The target was the bacterial protein septicolysin, or possibly one domain of it: MKLAEALILRSDLQKRIEQLKNRLRNNVMVQEGEKPSEEPDVLLEELDDCLLELTDIIKRINKTNNATKFNKEWTLADALAERDKLWEKRLVLSHITEAASVKQDRYSRTEIKYISVVNVKELQKQIDKLSKEYRELDTKIQGLNWTIDLI

The starting design was an 81-residue helical minibinder: GEYEELKKLLKKAMKNGDFEEALKLFAEQFKALLEELEEDDGGKSEEEEEELEELFEDFSRLVDEFSEFAKKYEEKKRKNQ

Computed backbone of the complex, before any changes:
Amino acid sequence: MKLAEALILRSDLQKRIEQLKNRLRNNVMVQEGEKPSEEPDVLLEELDDCLLELTDIIKRINKTNNATKFNKEWTLADALAERDKLWEKRLVLSHITEAASVKQDRYSRTEIKYISVVNVKELQKQIDKLSKEYRELDTKIQGLNWTIDLI
Amino acid sequence: GEYEELKKLLKKAMKNGDFEEALKLFAEQFKALLEELEEDDGGKSEEEEEELEELFEDFSRLVDEFSEFAKKYEEKKRKNQ
Repeated sequence: MKLAEALILRSDLQKRIEQLKNRLRNNVMVQEGEKPSEEPDVLLEELDDCLLELTDIIKRINKTNNATKFNKEWTLADALAERDKLWEKRLVLSHITEAASVKQDRYSRTEIKYISVVNVKELQKQIDKLSKEYRELDTKIQGLNWTIDLI
Repeated sequence: GEYEELKKLLKKAMKNGDFEEALKLFAEQFKALLEELEEDDGGKSEEEEEELEELFEDFSRLVDEFSEFAKKYEEKKRKNQ
């Protein structure tokens, strides 16, 4: 099994677990004299089986990420963390840029004047650079995920 | 070049539903991309950088396309069990 196939399986197990949680939630109480549409004990057994499989696949994914060389400096696990940093920084800078660009009619209706203390143009340049770096790193990670075997 | 030839074969394998052939061709496509990126040791013109960037974006789209194909294949495999 390729690492990327394992990531798909993990996602499918997570979705199935959410569906089982909802089915359980709908079947733990009934009107007196009635029966639930699905037996809670059967649903709980299916949930346990899904959780065991999910736990196993998560452990194997983590082992594979830590054992896989991404480049001279990084494991695949390191590359995933660096990708997450790029995304988070871009998101924070985007929020700051939006906050610094508050619509005129919101503050023009007050007696208090506000000015931006950040360089919005420079922030936008950083956002563009981060977006490019994220895309390039993410594409290489996804390509690698399809070429390596799950441990 | 080799990249465009592999891309045609990969899309054909995906259209035919041949997962194992498509996976093999995708791995070759990824290797070809990485080799193009590693030849980046010299001073490149602005045009060469743009061409490499376009190639990278094209591969990113191909990754998305292959991932969707693989997701459908895995779903069909489970239903037949």

The site was almost entirely helical and joined two stretches of the target. One ran from a charged patch at Lys132, Arg135 and Glu136, past Thr139 and Gly143, to Trp146 and Thr147. The other, near the amino terminus, included Glu5, Ile8, Leu9 and Asp12. The binder faced them with its second and third helices. All structures and effects on binding described here were predicted by computation, and none was measured experimentally. Each mutant was compared with the parent sequence, meaning the best design up to that point.

The first mutant, F26N+S67E, was expected to be a much weaker binder and could not be placed reliably on the target. In the binder, Phe26 had rested against target Gly143 and Trp146, and Ser67 had hydrogen-bonded to that tryptophan. A polar asparagine probably covered the indole ring poorly, although the two substitutions were not separated.

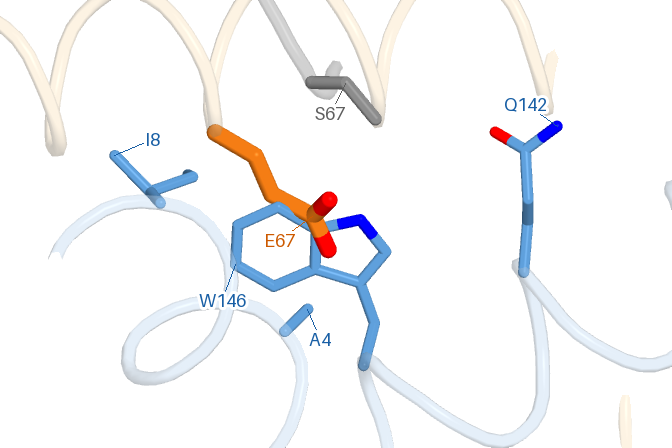
S67E, overlaid on the parent's pose, near target Ala4, Ile8, Gln142 and Trp146, with the old side chain gray, the new one orange and target residues blue. In every panel, a dashed line is a polar contact in that particular model; a bond that most other predictions lack is treated as absent in the text.

F56W+A70V+R78F was predicted to weaken binding greatly, and no dependable complex emerged. Along the third helix, Phe56 had lain against target Glu136, Thr139 and Lys140, Ala70 had met target Trp146, and Arg78 had paired with target Asp12. Added bulk or the loss of that charge pair could have been responsible.

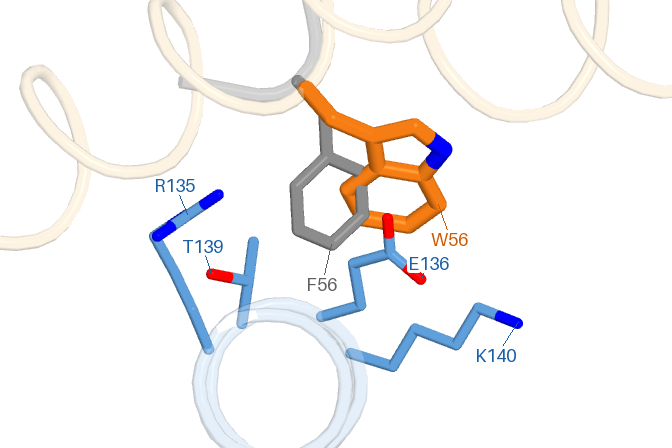
F56W beside target Arg135, Glu136, Thr139 and Lys140.

With E5R+V63L+F66M, predicted binding improved, and this mutant became the parent sequence. Binder Leu63 kept valine's contact with target Gln142 and also reached Thr139, while the flexible Met66 took over phenylalanine's place against target Trp146. Binder residue 5 stayed outside the interface. Some neighbouring contacts lapsed, but binder Leu23, Phe59 and Lys71 newly met target Trp146, Gly143 and Ile8, respectively, suggesting a better overall fit.

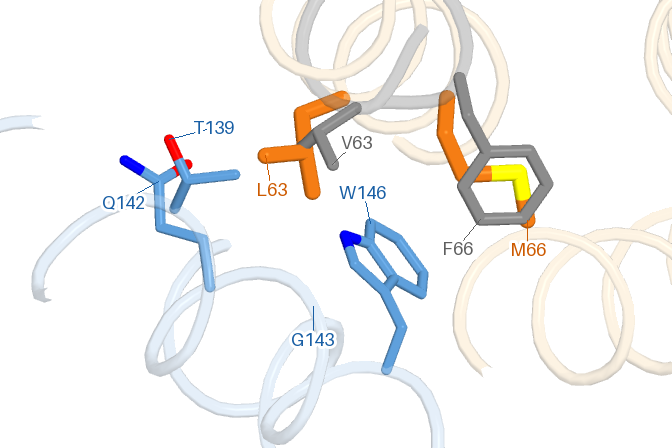
V63L+F66M with target Thr139, Gln142, Gly143 and Trp146.

E49V+F56P+S67Q came out far behind in the prediction. Binder Gln67 hydrogen-bonded to target Gln142 and leaned on Trp146, but Val49 gave up a salt bridge to target Lys132, and Pro56 retained none of phenylalanine's packing. Proline, which lacks a backbone amide hydrogen, may also have disturbed the third helix.

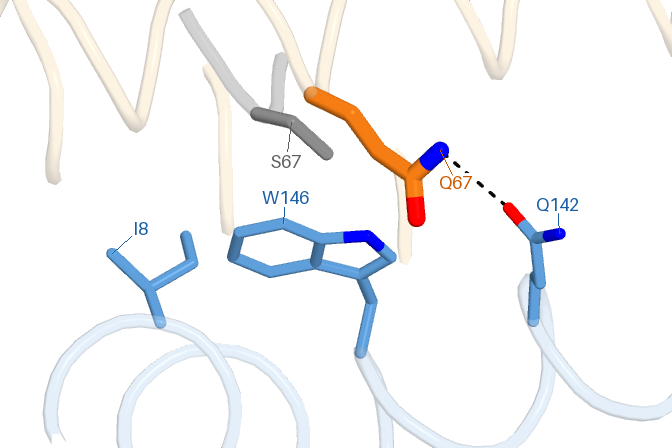
S67Q among target Ile8, Gln142 and Trp146.

The pair F19L+F59L was predicted to be harmful. Binder Leu19 only grazed target Glu5, against which phenylalanine had packed, and Leu59 held target Thr139 but no longer reached Gly143. Glycine leaves a helix backbone exposed, and a flat ring plausibly covered that surface better.

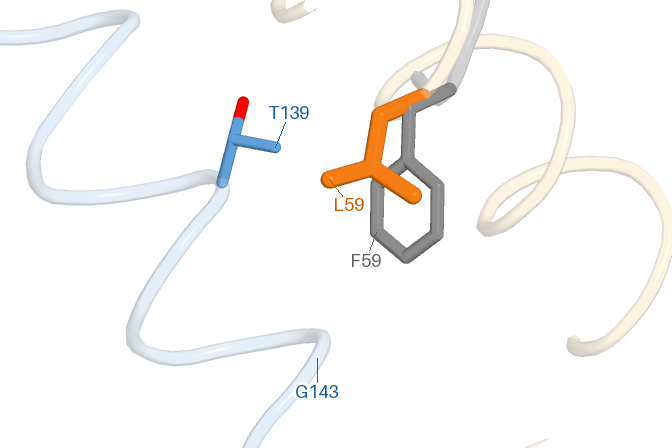
F59L opposite target Thr139 and Gly143.

Predicted binding was greatly reduced by L34E+E53Q+A70I, which left the binder's placement uncertain. Its Leu34 had made no persistent target contact, whereas Glu53 had formed a salt bridge with target Arg135 that neutral glutamine could not reproduce. Isoleucine may also have been too bulky where Ala70 had met target Trp146.

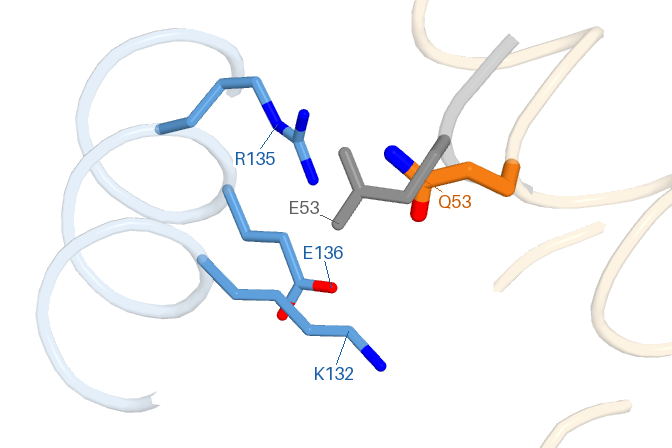
E53Q near target Lys132, Arg135 and Glu136.

F26I+E48D was expected to be a stronger binder and was carried forward as the parent sequence. On the second helix, Ile26 preserved the hydrophobic contact with target Trp146, so an aromatic ring was dispensable there. Binder residue 48 had no lasting target contact in either form, and the contacts did not explain the gain.

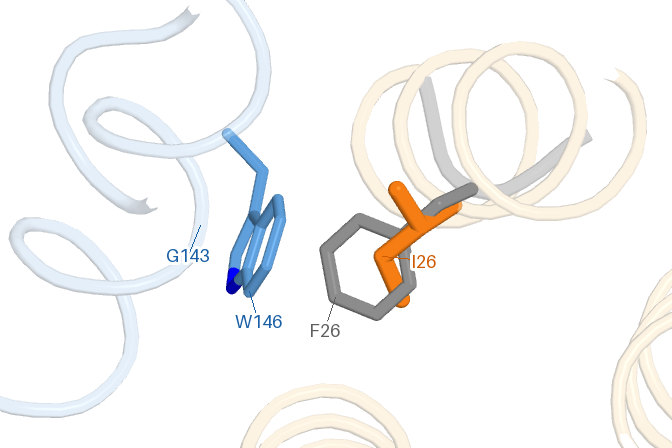
F26I beside target Gly143 and Trp146.

K11R+F30Y+S67E left predicted binding essentially unchanged and was not retained. Binder Tyr30 kept the ring's packing against target Lys140, Gly143 and Leu144, reached Thr147, and hydrogen-bonded to the Lys140 backbone. Binder Glu67 settled against target Ile8, while Arg11 lay outside the interface. The cost of removing water from polar groups may have offset the added contacts.

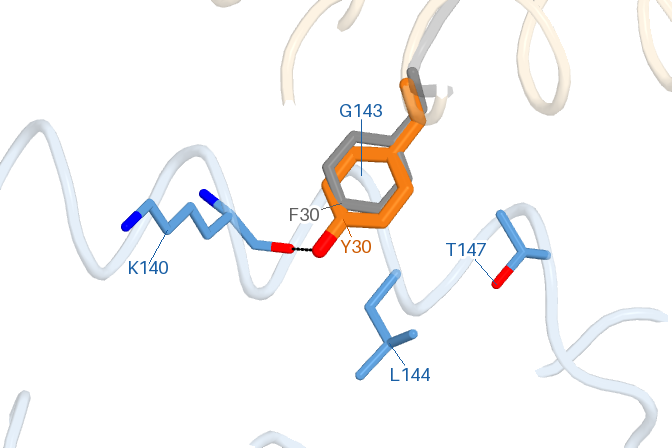
F30Y with target Lys140, Gly143, Leu144 and Thr147.

E53D+S67E was predicted to be harmless but brought no advantage, so the parent sequence stood. The shorter binder Asp53 paired with target Lys132 in place of Arg135 and approached the like-charged Glu136, while Glu67 again met target Ile8. Exchanging salt bridges apparently made little difference.

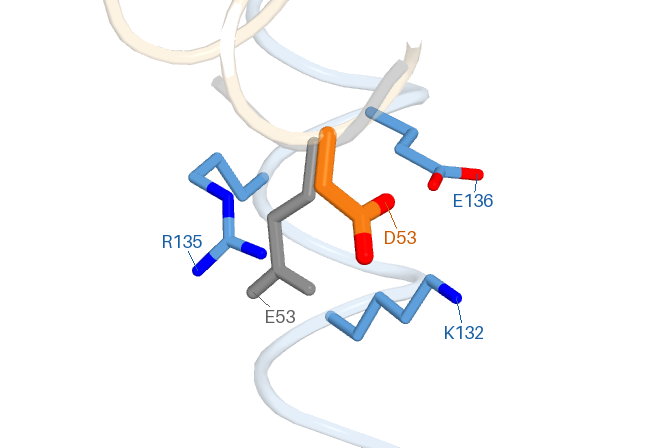
E53D among target Lys132, Arg135 and Glu136.

The mutant F30G+F56L+A70V fell far behind in the prediction, with no trustworthy binding mode. Glycine removed the binder ring that had covered target Lys140, Gly143 and Leu144, and may have loosened the second helix. Leu56 replaced another ring beside target Thr139, and Val70 added a branch by target Trp146, so the cause remained unresolved.

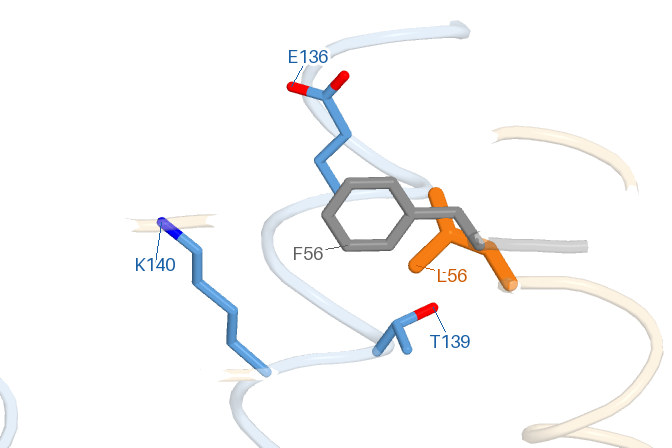
F56L near target Glu136, Thr139 and Lys140.

A27S+E53R came out about level in the prediction and was set aside. Binder Ser27, like alanine, only brushed target Thr147. Arg53 reversed a charge and lost the salt bridge to target Arg135, which suggested that this pairing contributed little.

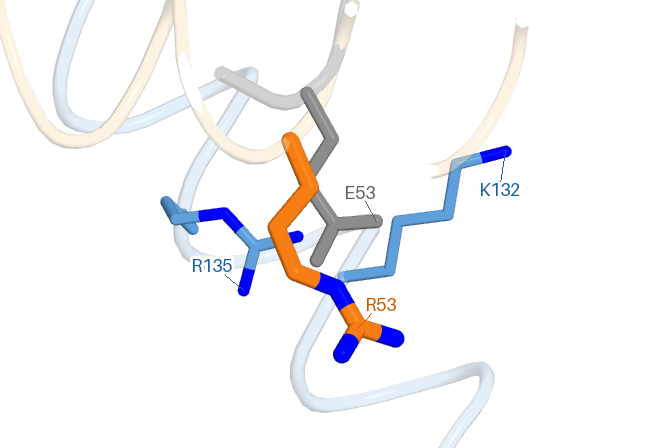
E53R beside target Lys132 and Arg135.

F30Y+K31Q+F56V was expected to be a far weaker binder, and its position on the target was undetermined. Tyr30 had been tolerated earlier, binder Lys31 had lacked a regular target partner, and Val56 shortened the side chain facing target Glu136, Thr139 and Lys140. The loss may have belonged to the combination, since no single substitution could be blamed.

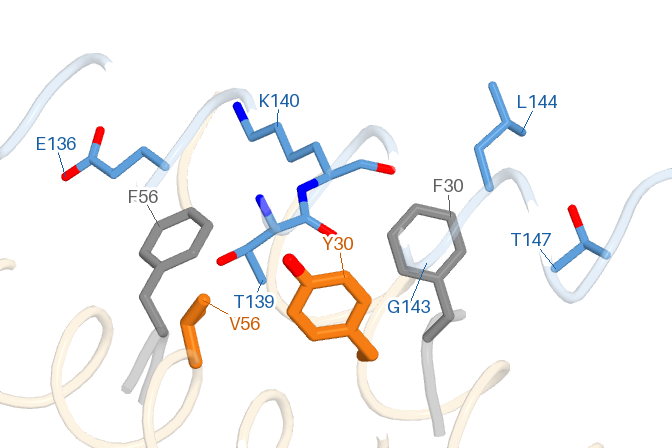
F30Y+F56V, overlaid on the parent's pose, with target Glu136, Thr139, Lys140, Gly143, Leu144 and Thr147.

L37K+S60H+S67W was predicted to be very harmful. Binder His60 packed against target Thr139, and Trp67 against target Leu7 and Ile8, where both serines had made only marginal contact. However, Lys37 put a positive charge near target Lys140. Repulsion, or crowding by the larger rings, could have outweighed the extra packing.

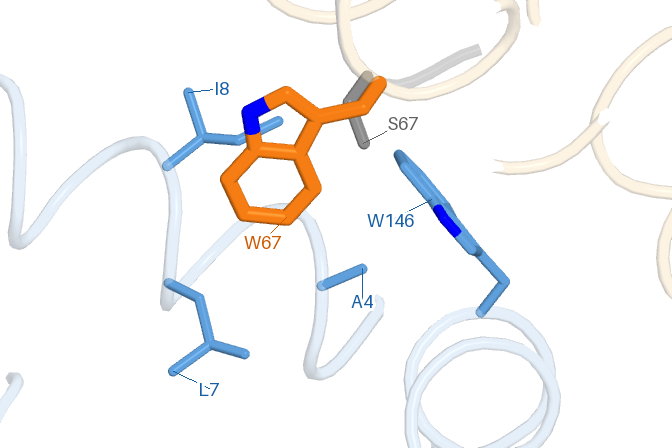
S67W among target Ala4, Leu7, Ile8 and Trp146.

For L23F+E53T+F59L, predicted binding dropped sharply and no credible complex was found. Binder Leu23 had fitted against target Lys2 and Trp146, where a rigid ring may have lacked room, and Leu59 again removed the ring over target Gly143. Thr53 seemed a less likely cause, given the earlier tolerance at that binder position.

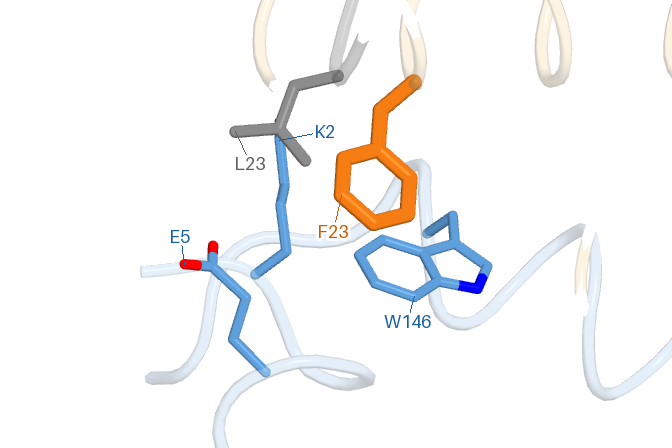
L23F, overlaid on the parent's pose, near target Lys2, Glu5 and Trp146.

I26Y+E49Y was predicted to weaken binding severely, leaving no well-defined arrangement of the chains. Both phenylalanine and isoleucine had served at binder position 26, so tyrosine's hydroxyl may have been unwelcome beside target Trp146. Tyr49 also removed the charge that had paired with target Lys132.

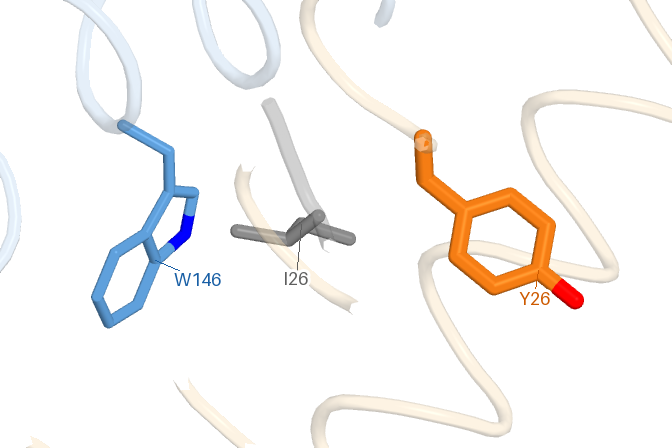
I26Y next to target Trp146.

F19Y+F56V+E74L came out ahead in the prediction and became the parent sequence. Binder Glu74 had sat near the like-charged target Glu5, whereas Leu74 packed against target Glu5, Ile8 and Leu9. Binder Tyr19 kept its ring against that glutamate and added a hydrogen bond to it. Val56 retained only target Thr139, but binder Leu34 now met target Lys140, and Glu57 paired with target Arg135. Relief of repulsion and new hydrophobic packing plausibly drove the gain, and valine may simply have been tolerated in this setting.

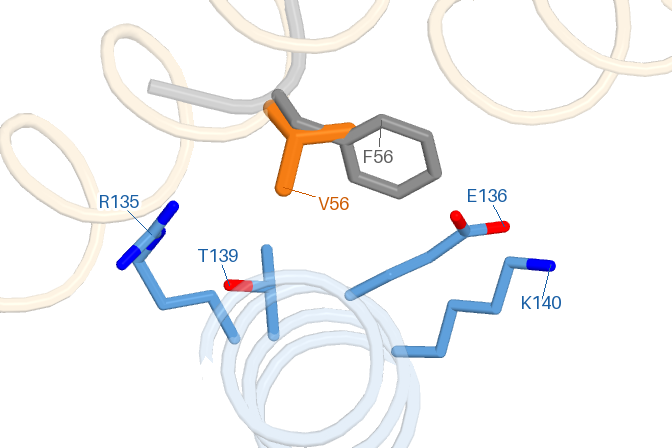
F56V with target Arg135, Glu136, Thr139 and Lys140.

L37V+F59I+R78F reduced predicted binding. Binder Phe78 found target Leu9 but surrendered the salt bridge to Asp12. Ile59 lost target Gly143 and scarcely reached Thr139, while Val37 withdrew from an already faint contact. The new hydrophobic contact apparently did not repay these losses.

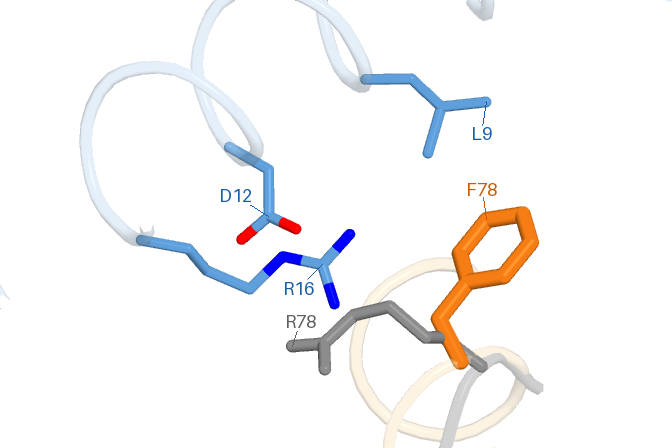
R78F near target Leu9, Asp12 and Arg16.

L34Q+E57Y+F59H was expected to be a weaker binder. Its Gln34 largely lost leucine's packing against target Lys140, Tyr57 forfeited the salt bridge to target Arg135, and His59 kept target Thr139 without Gly143. Each substitution thinned the interface, and any could have contributed.

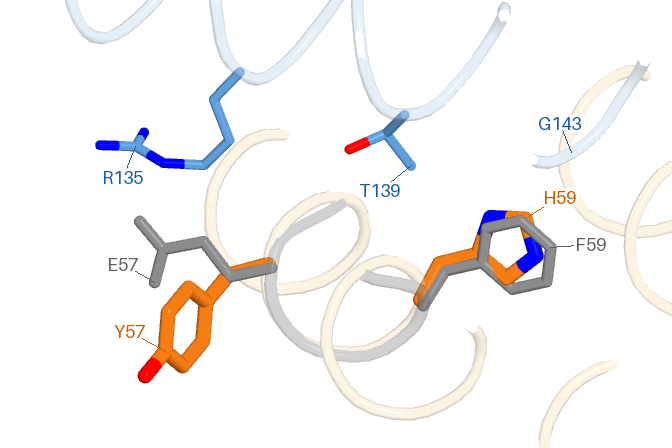
E57Y+F59H opposite target Arg135, Thr139 and Gly143.

With L23Y+L63F, predicted binding was greatly reduced. Both binder side chains extended their reach, Tyr23 to target Lys2 and Phe63 to target Trp146. Yet binder Phe59 lost target Thr139 and Gly143, and Leu34 lost target Lys140, suggesting that the larger rings displaced their neighbours from the surface.

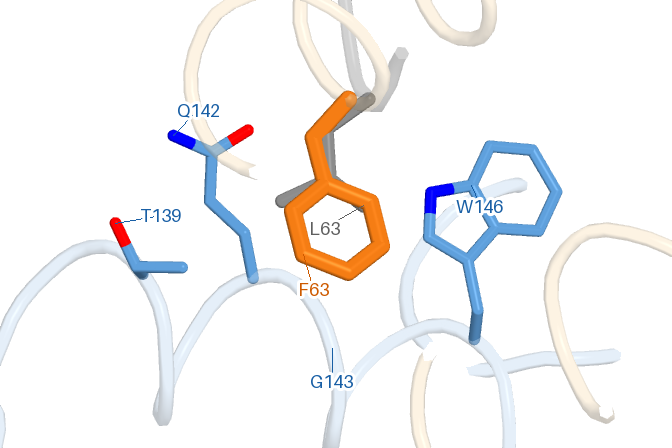
L63F among target Thr139, Gln142, Gly143 and Trp146.

The best design overall carried E5R+F19Y+F26I+E48D+F56V+V63L+F66M+E74L. It had a confidently modelled interface and was expected to be a much stronger binder than the starting design. Its sequence was: GEYERLKKLLKKAMKNGDYEEALKLIAEQFKALLEELEEDDGGKSEEDEEELEELVEDFSRLLDEMSEFAKKYLEKKRKNQ

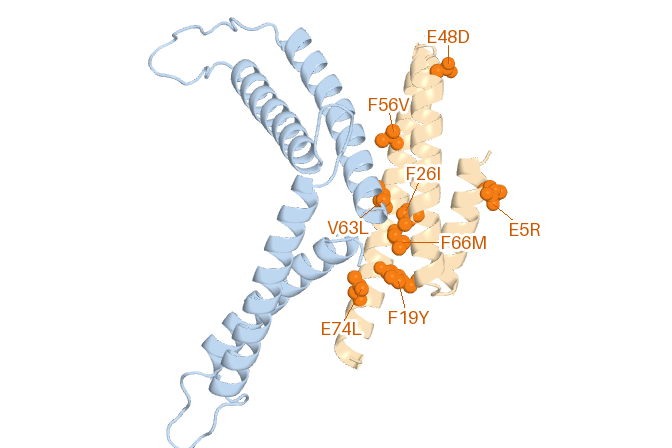
The final complex, with the target pale blue, the binder pale orange and side chains differing from the start shown as orange spheres.

Taken together, the predictions favored a closely fitted hydrophobic face over the target helix from Thr139 to Trp146. Binder Leu23, Ile26, Met66 and the small Ala70 surrounded the tryptophan, aromatic rings at binder positions 30 and 59 covered target Gly143, and Leu34, Val56 and Leu63 packed alongside. At the target's amino-terminal helix, the favored combination was a hydrogen-bonding ring at binder position 19, a hydrophobic residue in place of an acid at 74, and arginine at 78 opposite target Asp12. Binder acids at 53 and 57 complemented target Lys132 and Arg135, although position 53 was permissive.

The predictions disfavored mutants with larger rings at binder positions 23 and 63, branched residues at 70, polar groups at 26, any tested replacement of Phe59, a positive charge beside target Lys140, or proline or glycine within the contacting helices. Because substitutions always came in groups, these preferences remained inferences. Additional contacts alone did not ensure better predicted binding, which appeared to depend on fitting each side chain without disturbing the packing around it.